# Side-chain swaps in a minibinder for coproporphyrinogen III oxidase

The target is coproporphyrinogen III oxidase from Brevibacillus, or possibly one domain of it.

Target sequence: MGLTHEFYLTNFPALQETEDMIVLHDDLISYIWDSLNWLPTFNASTKEEHSGLHYHGITLIPKNSAPLFKSIILAWCSLFSLGPQTIELTGRYVIDGDGMGNYEKCFFSKDELVKTLSTLAELLDRVQDDNQCILHHGI

Starting binder sequence: MSFEELFDKFLSEARAEFGDRFSITASKDDKYRYLNLQVGGRTRDMQVYPAEFEDSLAVLHRQLERALN

Here is the predicted structure of the unmutated complex.
Amino acid sequence: MGLTHEFYLTNFPALQETEDMIVLHDDLISYIWDSLNWLPTFNASTKEEHSGLHYHGITLIPKNSAPLFKSIILAWCSLFSLGPQTIELTGRYVIDGDGMGNYEKCFFSKDELVKTLSTLAELLDRVQDDNQCILHHGI
Amino acid sequence: MSFEELFDKFLSEARAEFGDRFSITASKDDKYRYLNLQVGGRTRDMQVYPAEFEDSLAVLHRQLERALN
């Protein structure tokens, strides 16, 4: 499993890295990135308002944003369920040291992808108390 | 600990655990700390605030564990 993003169910203001967590592959997060930018969030270090995740750094996803996040995740889950058993996603354009450019390709088992997204949706459902939130660590 | 001390400690521990299965460099300027990571055929550039650097190295160690195990 390559580079990953971590999502923790935790409590504000301590923001501890709890055992209630899930890891998502960076290629998946990058693929759905624009839809995640719709989430009102905060930089966990500075407390400044932000939209979506910090690719590098720490994001506080408040309780009020959990329903939208869940809805976005379930929409992607439904879309990927229509796909083949092995889902190929086109990732970012990268340039080698030789100056040649290529798109990164990533391959997911549909069952694993759907299970991962469903598990994240379940974690988001557990954000119920006013002091609960999701803490995200980028790569 | 200084930037150099934090990175050297991280690198020493990661090399002892994972050997040459990854490559990483670090640099800094007045505003940011930078990391360039190569692992599993992927290259990633990371840019963080100085206050986040130590936590970012801890996250990076978890990244390596997942990528290489």

Every structure and binding effect described here is a computed prediction, not a measurement.

1. True or false: E52Q + Q63M weakens predicted binding. In the starting binder, our first reference, E52 hydrogen-bonds to target S45, while Q63 rests against target L3 and T4 and hydrogen-bonds to T4. True, binding is predicted to weaken. The variant has no reliable bound position, so its contacts are unknown. Methionine cannot reproduce glutamine's hydrogen bonds, but the lost charge at 52 could also matter.

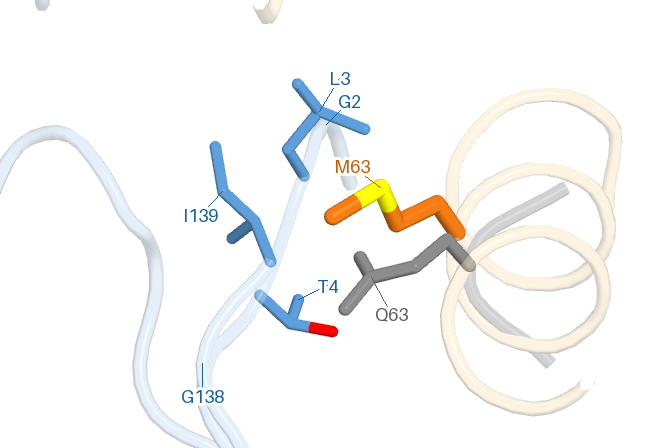
Q63M overlaid on the reference pose near target L3, T4 and I139, with the old side chain gray, the new one orange and target residues blue. Each close-up shows one of several predicted models, with close polar atoms joined by dashes; some don't hold up in repeat predictions, and the text doesn't count them.

2. Is the R62L + R66M variant a weaker or stronger partner for the target? Both arginines sit on the binder's second helix and form salt bridges with target E6, and R62 also pairs with target E17. Weaker, the prediction suggests. No convincing complex emerges, plausibly because two uncharged side chains leave this acidic patch without partners.

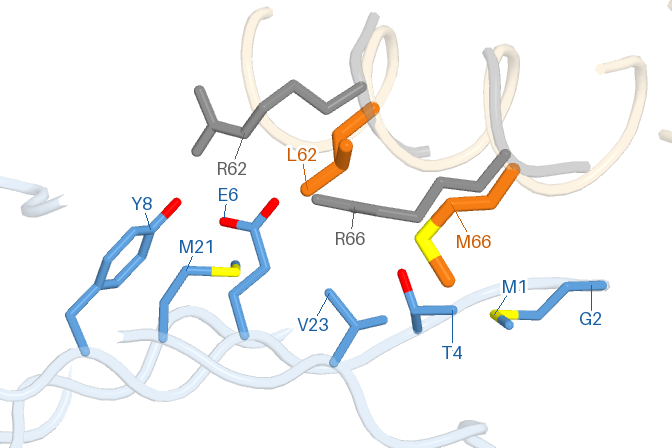
R62L + R66M overlaid on the reference pose, beside target T4, E6 and V23.

3. If we introduce R44K + R62Y, should we expect the binder to improve? R44, on the binder's third strand, touches target L3, R92 and I139 and pairs with D26, D27 and E104. Binder R62 pairs with target E6 and E17. No, expect a decline. The binder's placement becomes uncertain. Lysine keeps the positive charge and tyrosine does not, which casts suspicion on position 62 without isolating it.

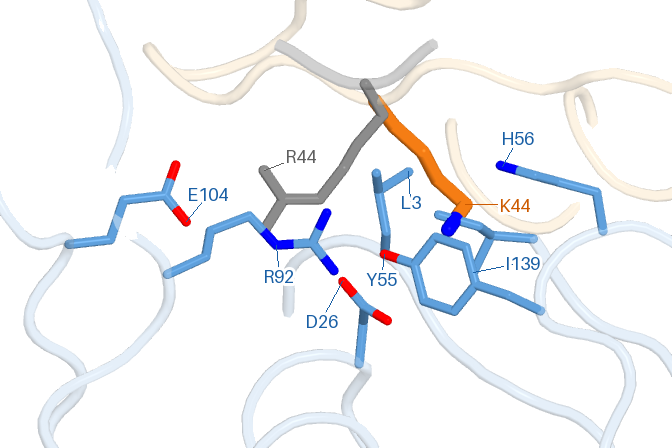
R44K overlaid on the reference pose among target L3, D26, R92 and E104.

4. Is R44G + R66K predicted to bind more tightly than the reference? Binder R44 lies among charged and hydrophobic neighbors, while R66 hydrogen-bonds to target T4, pairs with E6 and leans on V23. No, modelled binding is weaker, with no dependable pose. Glycine gives up all side-chain packing, and lysine offers fewer hydrogen-bond geometries than arginine, so either could be responsible.

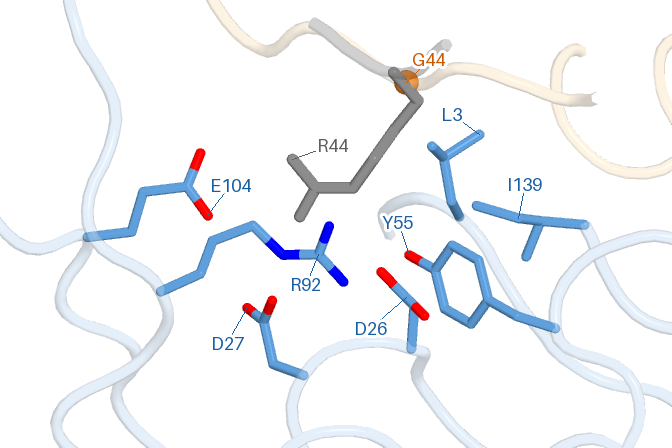
R44G overlaid on the reference pose, with target L3, D26, D27 and I139.

5. True or false: R44Y + D45Y lowers predicted affinity. Binder R44 has its salt bridges but also sits near the positive target R92, and binder D45 makes a backbone hydrogen bond to target H56. False, predicted affinity rises, and this variant becomes the reference. Y44 lies against target L3 and I139, and Y45 keeps the backbone bond. A neutral ring may preserve useful packing while avoiding repulsion from R92, though the two swaps share the credit.

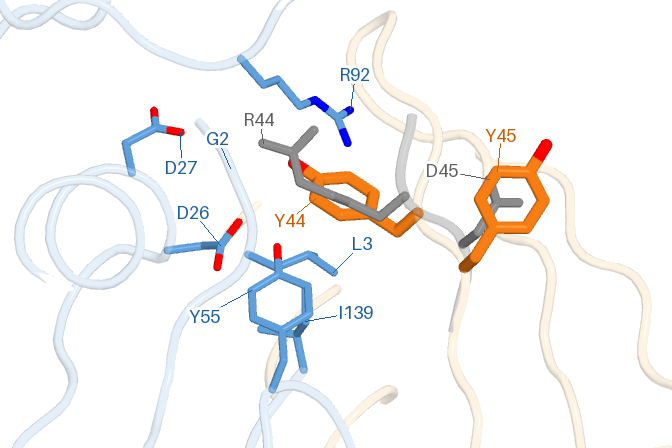
R44Y + D45Y with target L3, D26, R92 and I139.

6. Does M46Q make a weaker or stronger partner? M46, further along the binder's third strand, nestles against target H56 and I139. Much weaker, according to the prediction. The variant cannot be placed with confidence. Glutamine is close to methionine in size, so the likely problem is a polar amide in a spot that prefers a hydrophobic group.

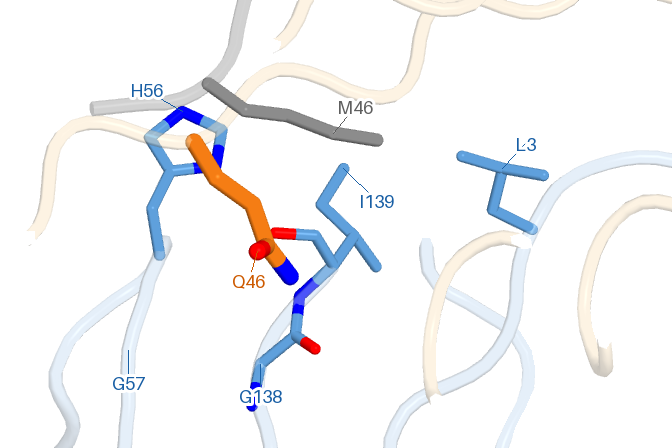
M46Q overlaid on the reference pose near target H56 and I139.

7. Should we expect an improvement from M46Q + Q63F? In the reference, M46 touches target H56 and I139, while Q63 touches target L3 and I139 and hydrogen-bonds to the T4 backbone. No, expect a steep decline. Again there is no trustworthy pose. M46Q is very costly alone, so this shows only that phenylalanine at 63 does not rescue it.

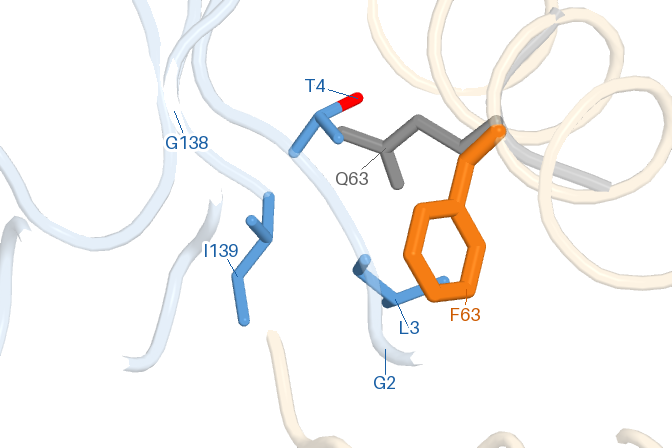
Q63F overlaid on the reference pose beside target L3, T4 and I139.

8. Does M46I bind the target more tightly than the reference in the model? This swap replaces the same methionine next to target H56 and I139. Yes, it is predicted to bind more tightly, and it becomes the reference. I46 touches those same residues, so the contacts alone do not explain the gain. Isoleucine is less flexible and favors strands, which may help it hold a suitable shape.

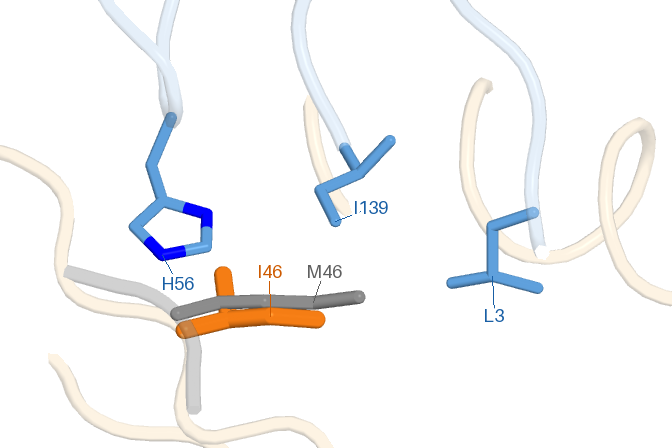
M46I with target L3, H56 and I139.

9. True or false: Q63L + R66F weakens modelled binding. Binder Q63 now hydrogen-bonds to the backbone of target T4 and G138, and binder R66 engages target T4, E6 and V23. True, and the predicted loss is large. No clear bound arrangement is found. Neither new side chain can make the old hydrogen bonds or salt bridge, and extra hydrophobic surface is apparently a poor substitute.

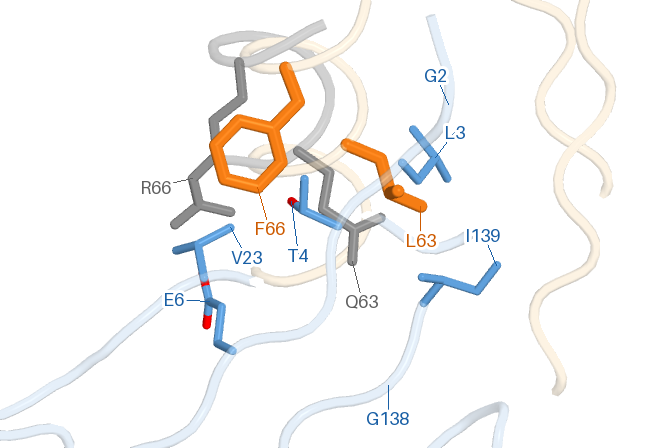
Q63L + R66F overlaid on the reference pose, with target T4, E6, V23 and G138.

10. Is Y45D + D55I a weaker or stronger partner for the target? Binder Y45 bonds to target H56 through its backbone, and D55, on the binder's second helix, only grazes target I58. Stronger, by prediction, so both swaps carry forward into the reference. The restored D45 keeps the backbone bond, while I55 settles against I58. That new hydrophobic contact is the likelier explanation, although neither swap is tested alone.

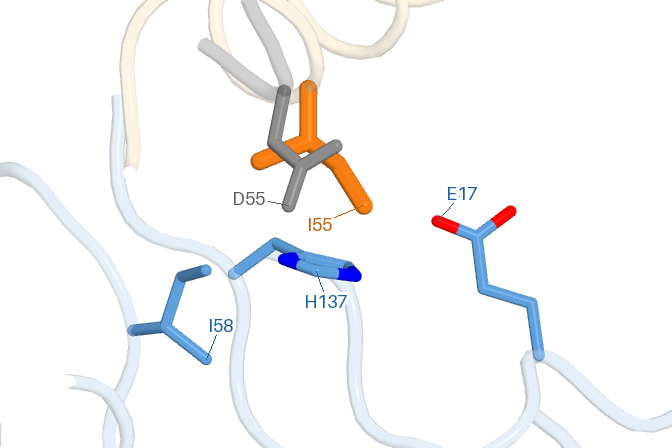
D55I with target E17, I58 and H137.

11. If we introduce Q47G, should the binder improve? Q47, on its third strand, makes only glancing contact with target H56. No, expect a large decline. G47 forms a backbone hydrogen bond to H56, but binder E52 loses its bond to the backbone of target I58. Glycine may loosen the strand, so even a residue with little target contact can be worth keeping.

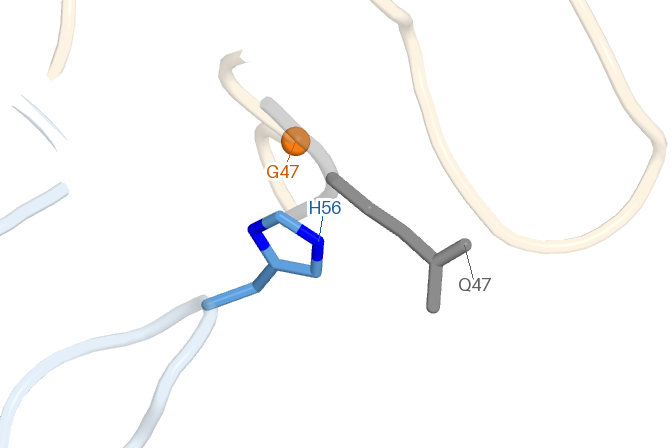
Q47G beside target H56.

12. Is Q63F on its own predicted to bind more tightly than the reference? Binder Q63 fits against target L3 and I139 while bonding to the backbone of T4 and G138. No, computed binding is far weaker, and the pose is unreliable. A bulky ring with no hydrogen-bonding groups probably suits this stretch of exposed target backbone poorly.

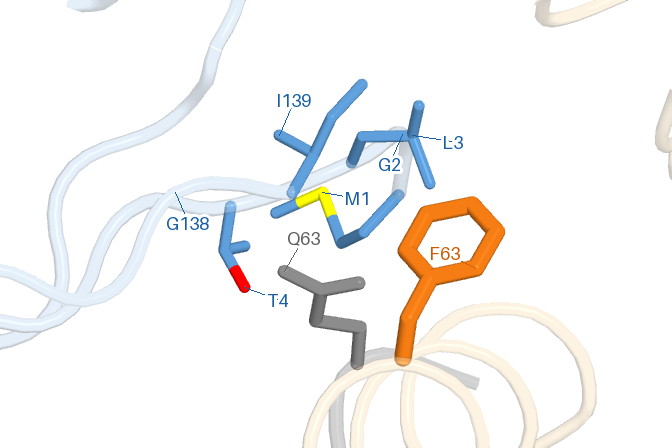
Q63F with target L3, T4, G138 and I139.

13. True or false: E52R makes the binder a weaker predicted partner. Binder E52 lies against target S45 and I58, hydrogen-bonding to the serine and to the isoleucine's backbone. True, it is predicted to be far weaker. The model settles on no firm placement. Arginine is longer, oppositely charged and a hydrogen-bond donor, so it probably cannot fill glutamate's role as an acceptor.

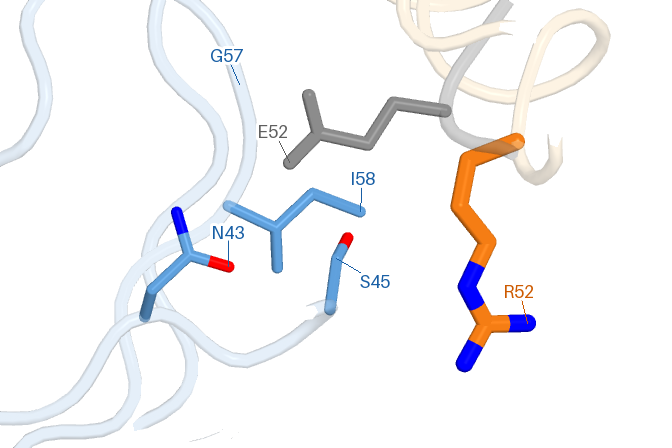
E52R overlaid on the reference pose near target N43, S45 and I58.

14. Is the A67I variant a weaker or stronger partner? A67, near the binder's C-terminus, just brushes target M1 and G2. Far weaker, it appears from the prediction. I67 contacts target G2 and L3, and binder V59 and L60 gain contact with target I139. However, binder Y44 loses target I139, Y49 loses target T46, and E52 loses its bond to target I58. The added bulk may shift the binder away from a better fit.

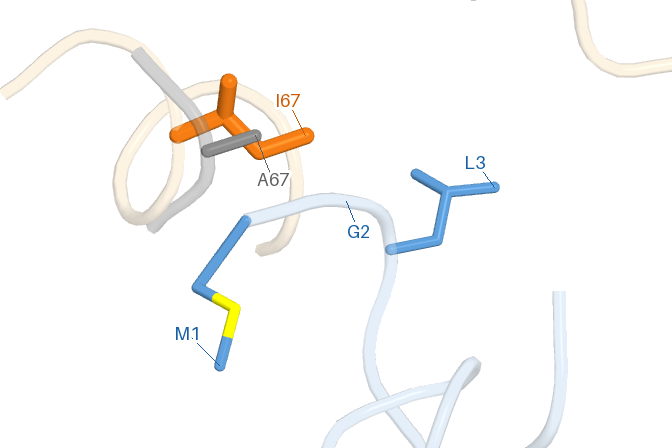
A67I with target M1, G2 and L3.

15. Would we expect A51M + Q63N to improve the binder? Its A51 has no consistent target contact, while Q63 spans the backbone of target T4 and G138. No, expect a sharp decline. M51 reaches target T46, and N63 bonds to target T4 but no longer meets G138 or I139. Binder V48 and Y49 also lose their packing with the target. The shorter amide may fail to bridge the site, or methionine may displace Y49 from T46.

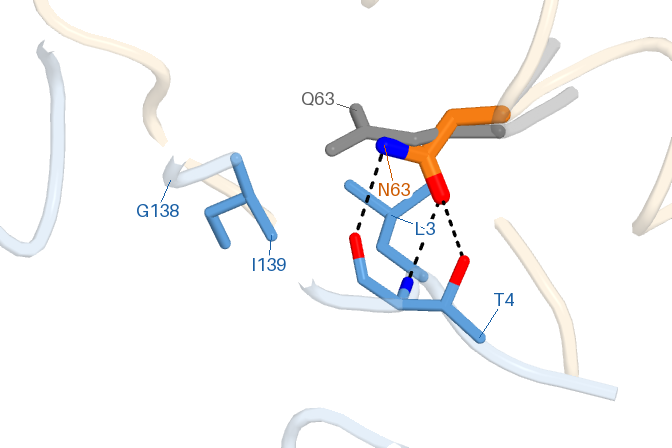
Q63N with target L3, T4, G138 and I139.

16. Does I46L give tighter modelled binding than the reference? Binder I46 sits against target H56 and I139. No, predicted binding is weaker. L46 keeps both neighbors, but binder Y49 loses target T46 and binder E52 loses its bond to target I58. Leucine and isoleucine are the same size, so the position of the branch probably affects how the strand sits.

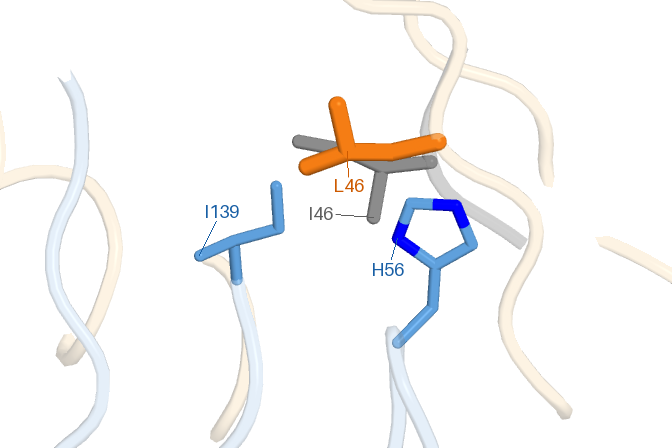
I46L beside target H56 and I139.

17. True or false: Y44R + I46M, which restores two starting residues, weakens predicted binding. Binder Y44 touches target L3 and I139 and bonds to the L3 backbone, while I46 touches target H56 and I139. True, it is expected to be weaker. R44 regains salt bridges with target D26 and E104 but again approaches R92, and M46 keeps the same neighbors. Methionine already trails isoleucine in variant 8, so the arginine's own effect remains uncertain.

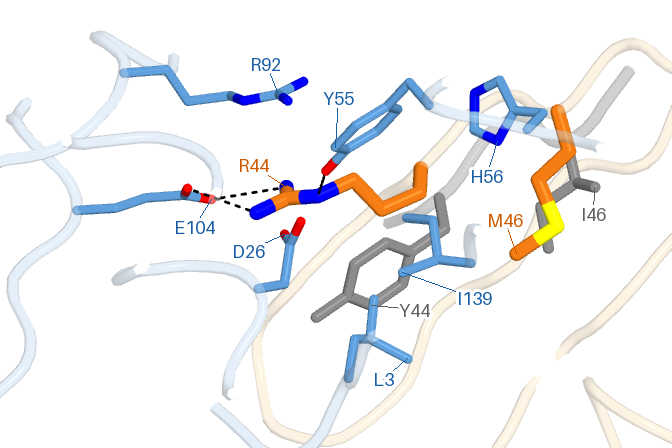
Y44R + I46M with target L3, D26, H56, R92, E104 and I139.

18. Does V59R make a weaker or stronger partner for the target? V59, on the binder's second helix, rests on target H137. Much weaker, the model suggests. R59 hydrogen-bonds to H137 and the backbone of target G138, while binder Q63 loses its hold on target G138 and I139, and binder E52 loses its bond to target I58. The long arginine seems to compete with Q63 for the same spot.

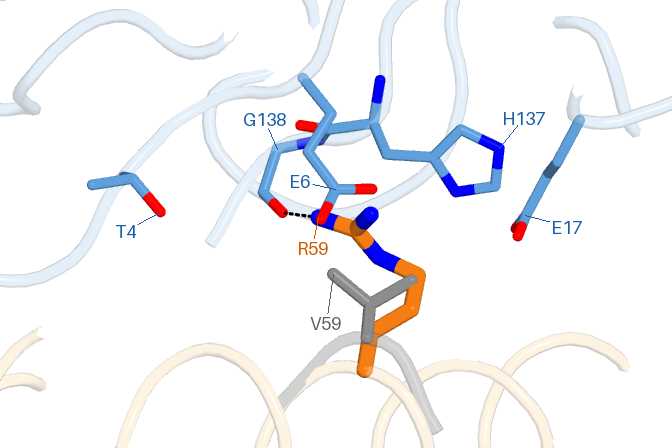
V59R with target E6, E17, H137 and G138.

19. If we introduce E52F + R66Y, should we expect an improvement? Binder E52 hydrogen-bonds to target S45 and I58, and binder R66 bonds to target T4 and pairs with E6. No, expect a large decline. No well-defined complex is predicted. The aromatic rings probably disrupt polar anchors at both ends of the helix, though their separate costs are unknown.

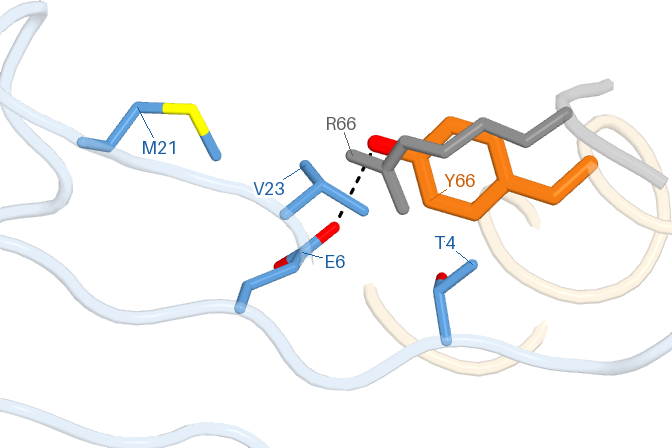
R66Y with target T4, E6, M21 and V23.

The best design overall is variant 10, which differs from the start by R44Y + M46I + D55I. It is predicted to bind far better than the starting binder, with a confidently modelled interface.

Final binder sequence: MSFEELFDKFLSEARAEFGDRFSITASKDDKYRYLNLQVGGRTYDIQVYPAEFEISLAVLHRQLERALN

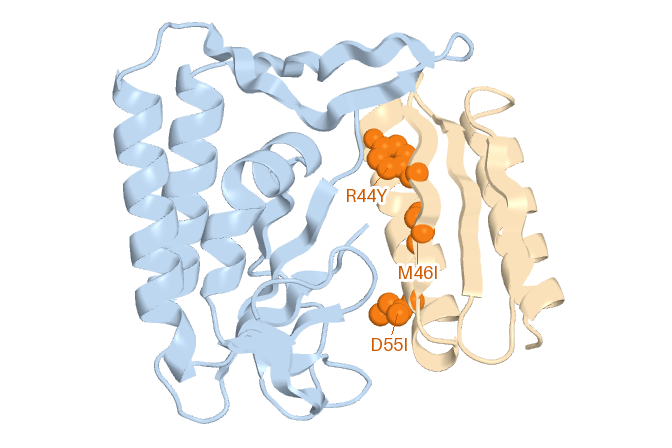
The whole final complex, with the target pale blue, the binder pale orange and the side chains that differ from the start as orange spheres.

The predictions favor a binder that meets this target with a strand and a helix. On the strand, binder T43 and D45 make backbone hydrogen bonds to target R92 and H56, and binder R42 pairs with target D27 and E104. The clearest preference is at binder position 46, beside target H56 and I139, where isoleucine beats methionine and leucine, and glutamine does badly. Tyrosine at 44 appears to suit target L3 and I139, although it is only tested alongside other swaps.

On the helix, the predictions favor polar anchors around a compact hydrophobic middle. Binder E52 accepts hydrogen bonds from target S45 and I58, and binder Q63 bridges the backbone of target T4 and G138. Arginines at 62 and 66 complement the target's acidic E6 and E17 patch, and isoleucine at 55 covers target I58, with the evidence for all three coming from paired swaps. A small valine at 59 fits against target H137.

The predictions disfavor glycine at binder position 47, arginine at 52 or 59, a bulky isoleucine at 67, and hydrophobic replacements for the helix's polar anchors. They favor keeping those anchors seated over adding contacts that displace them.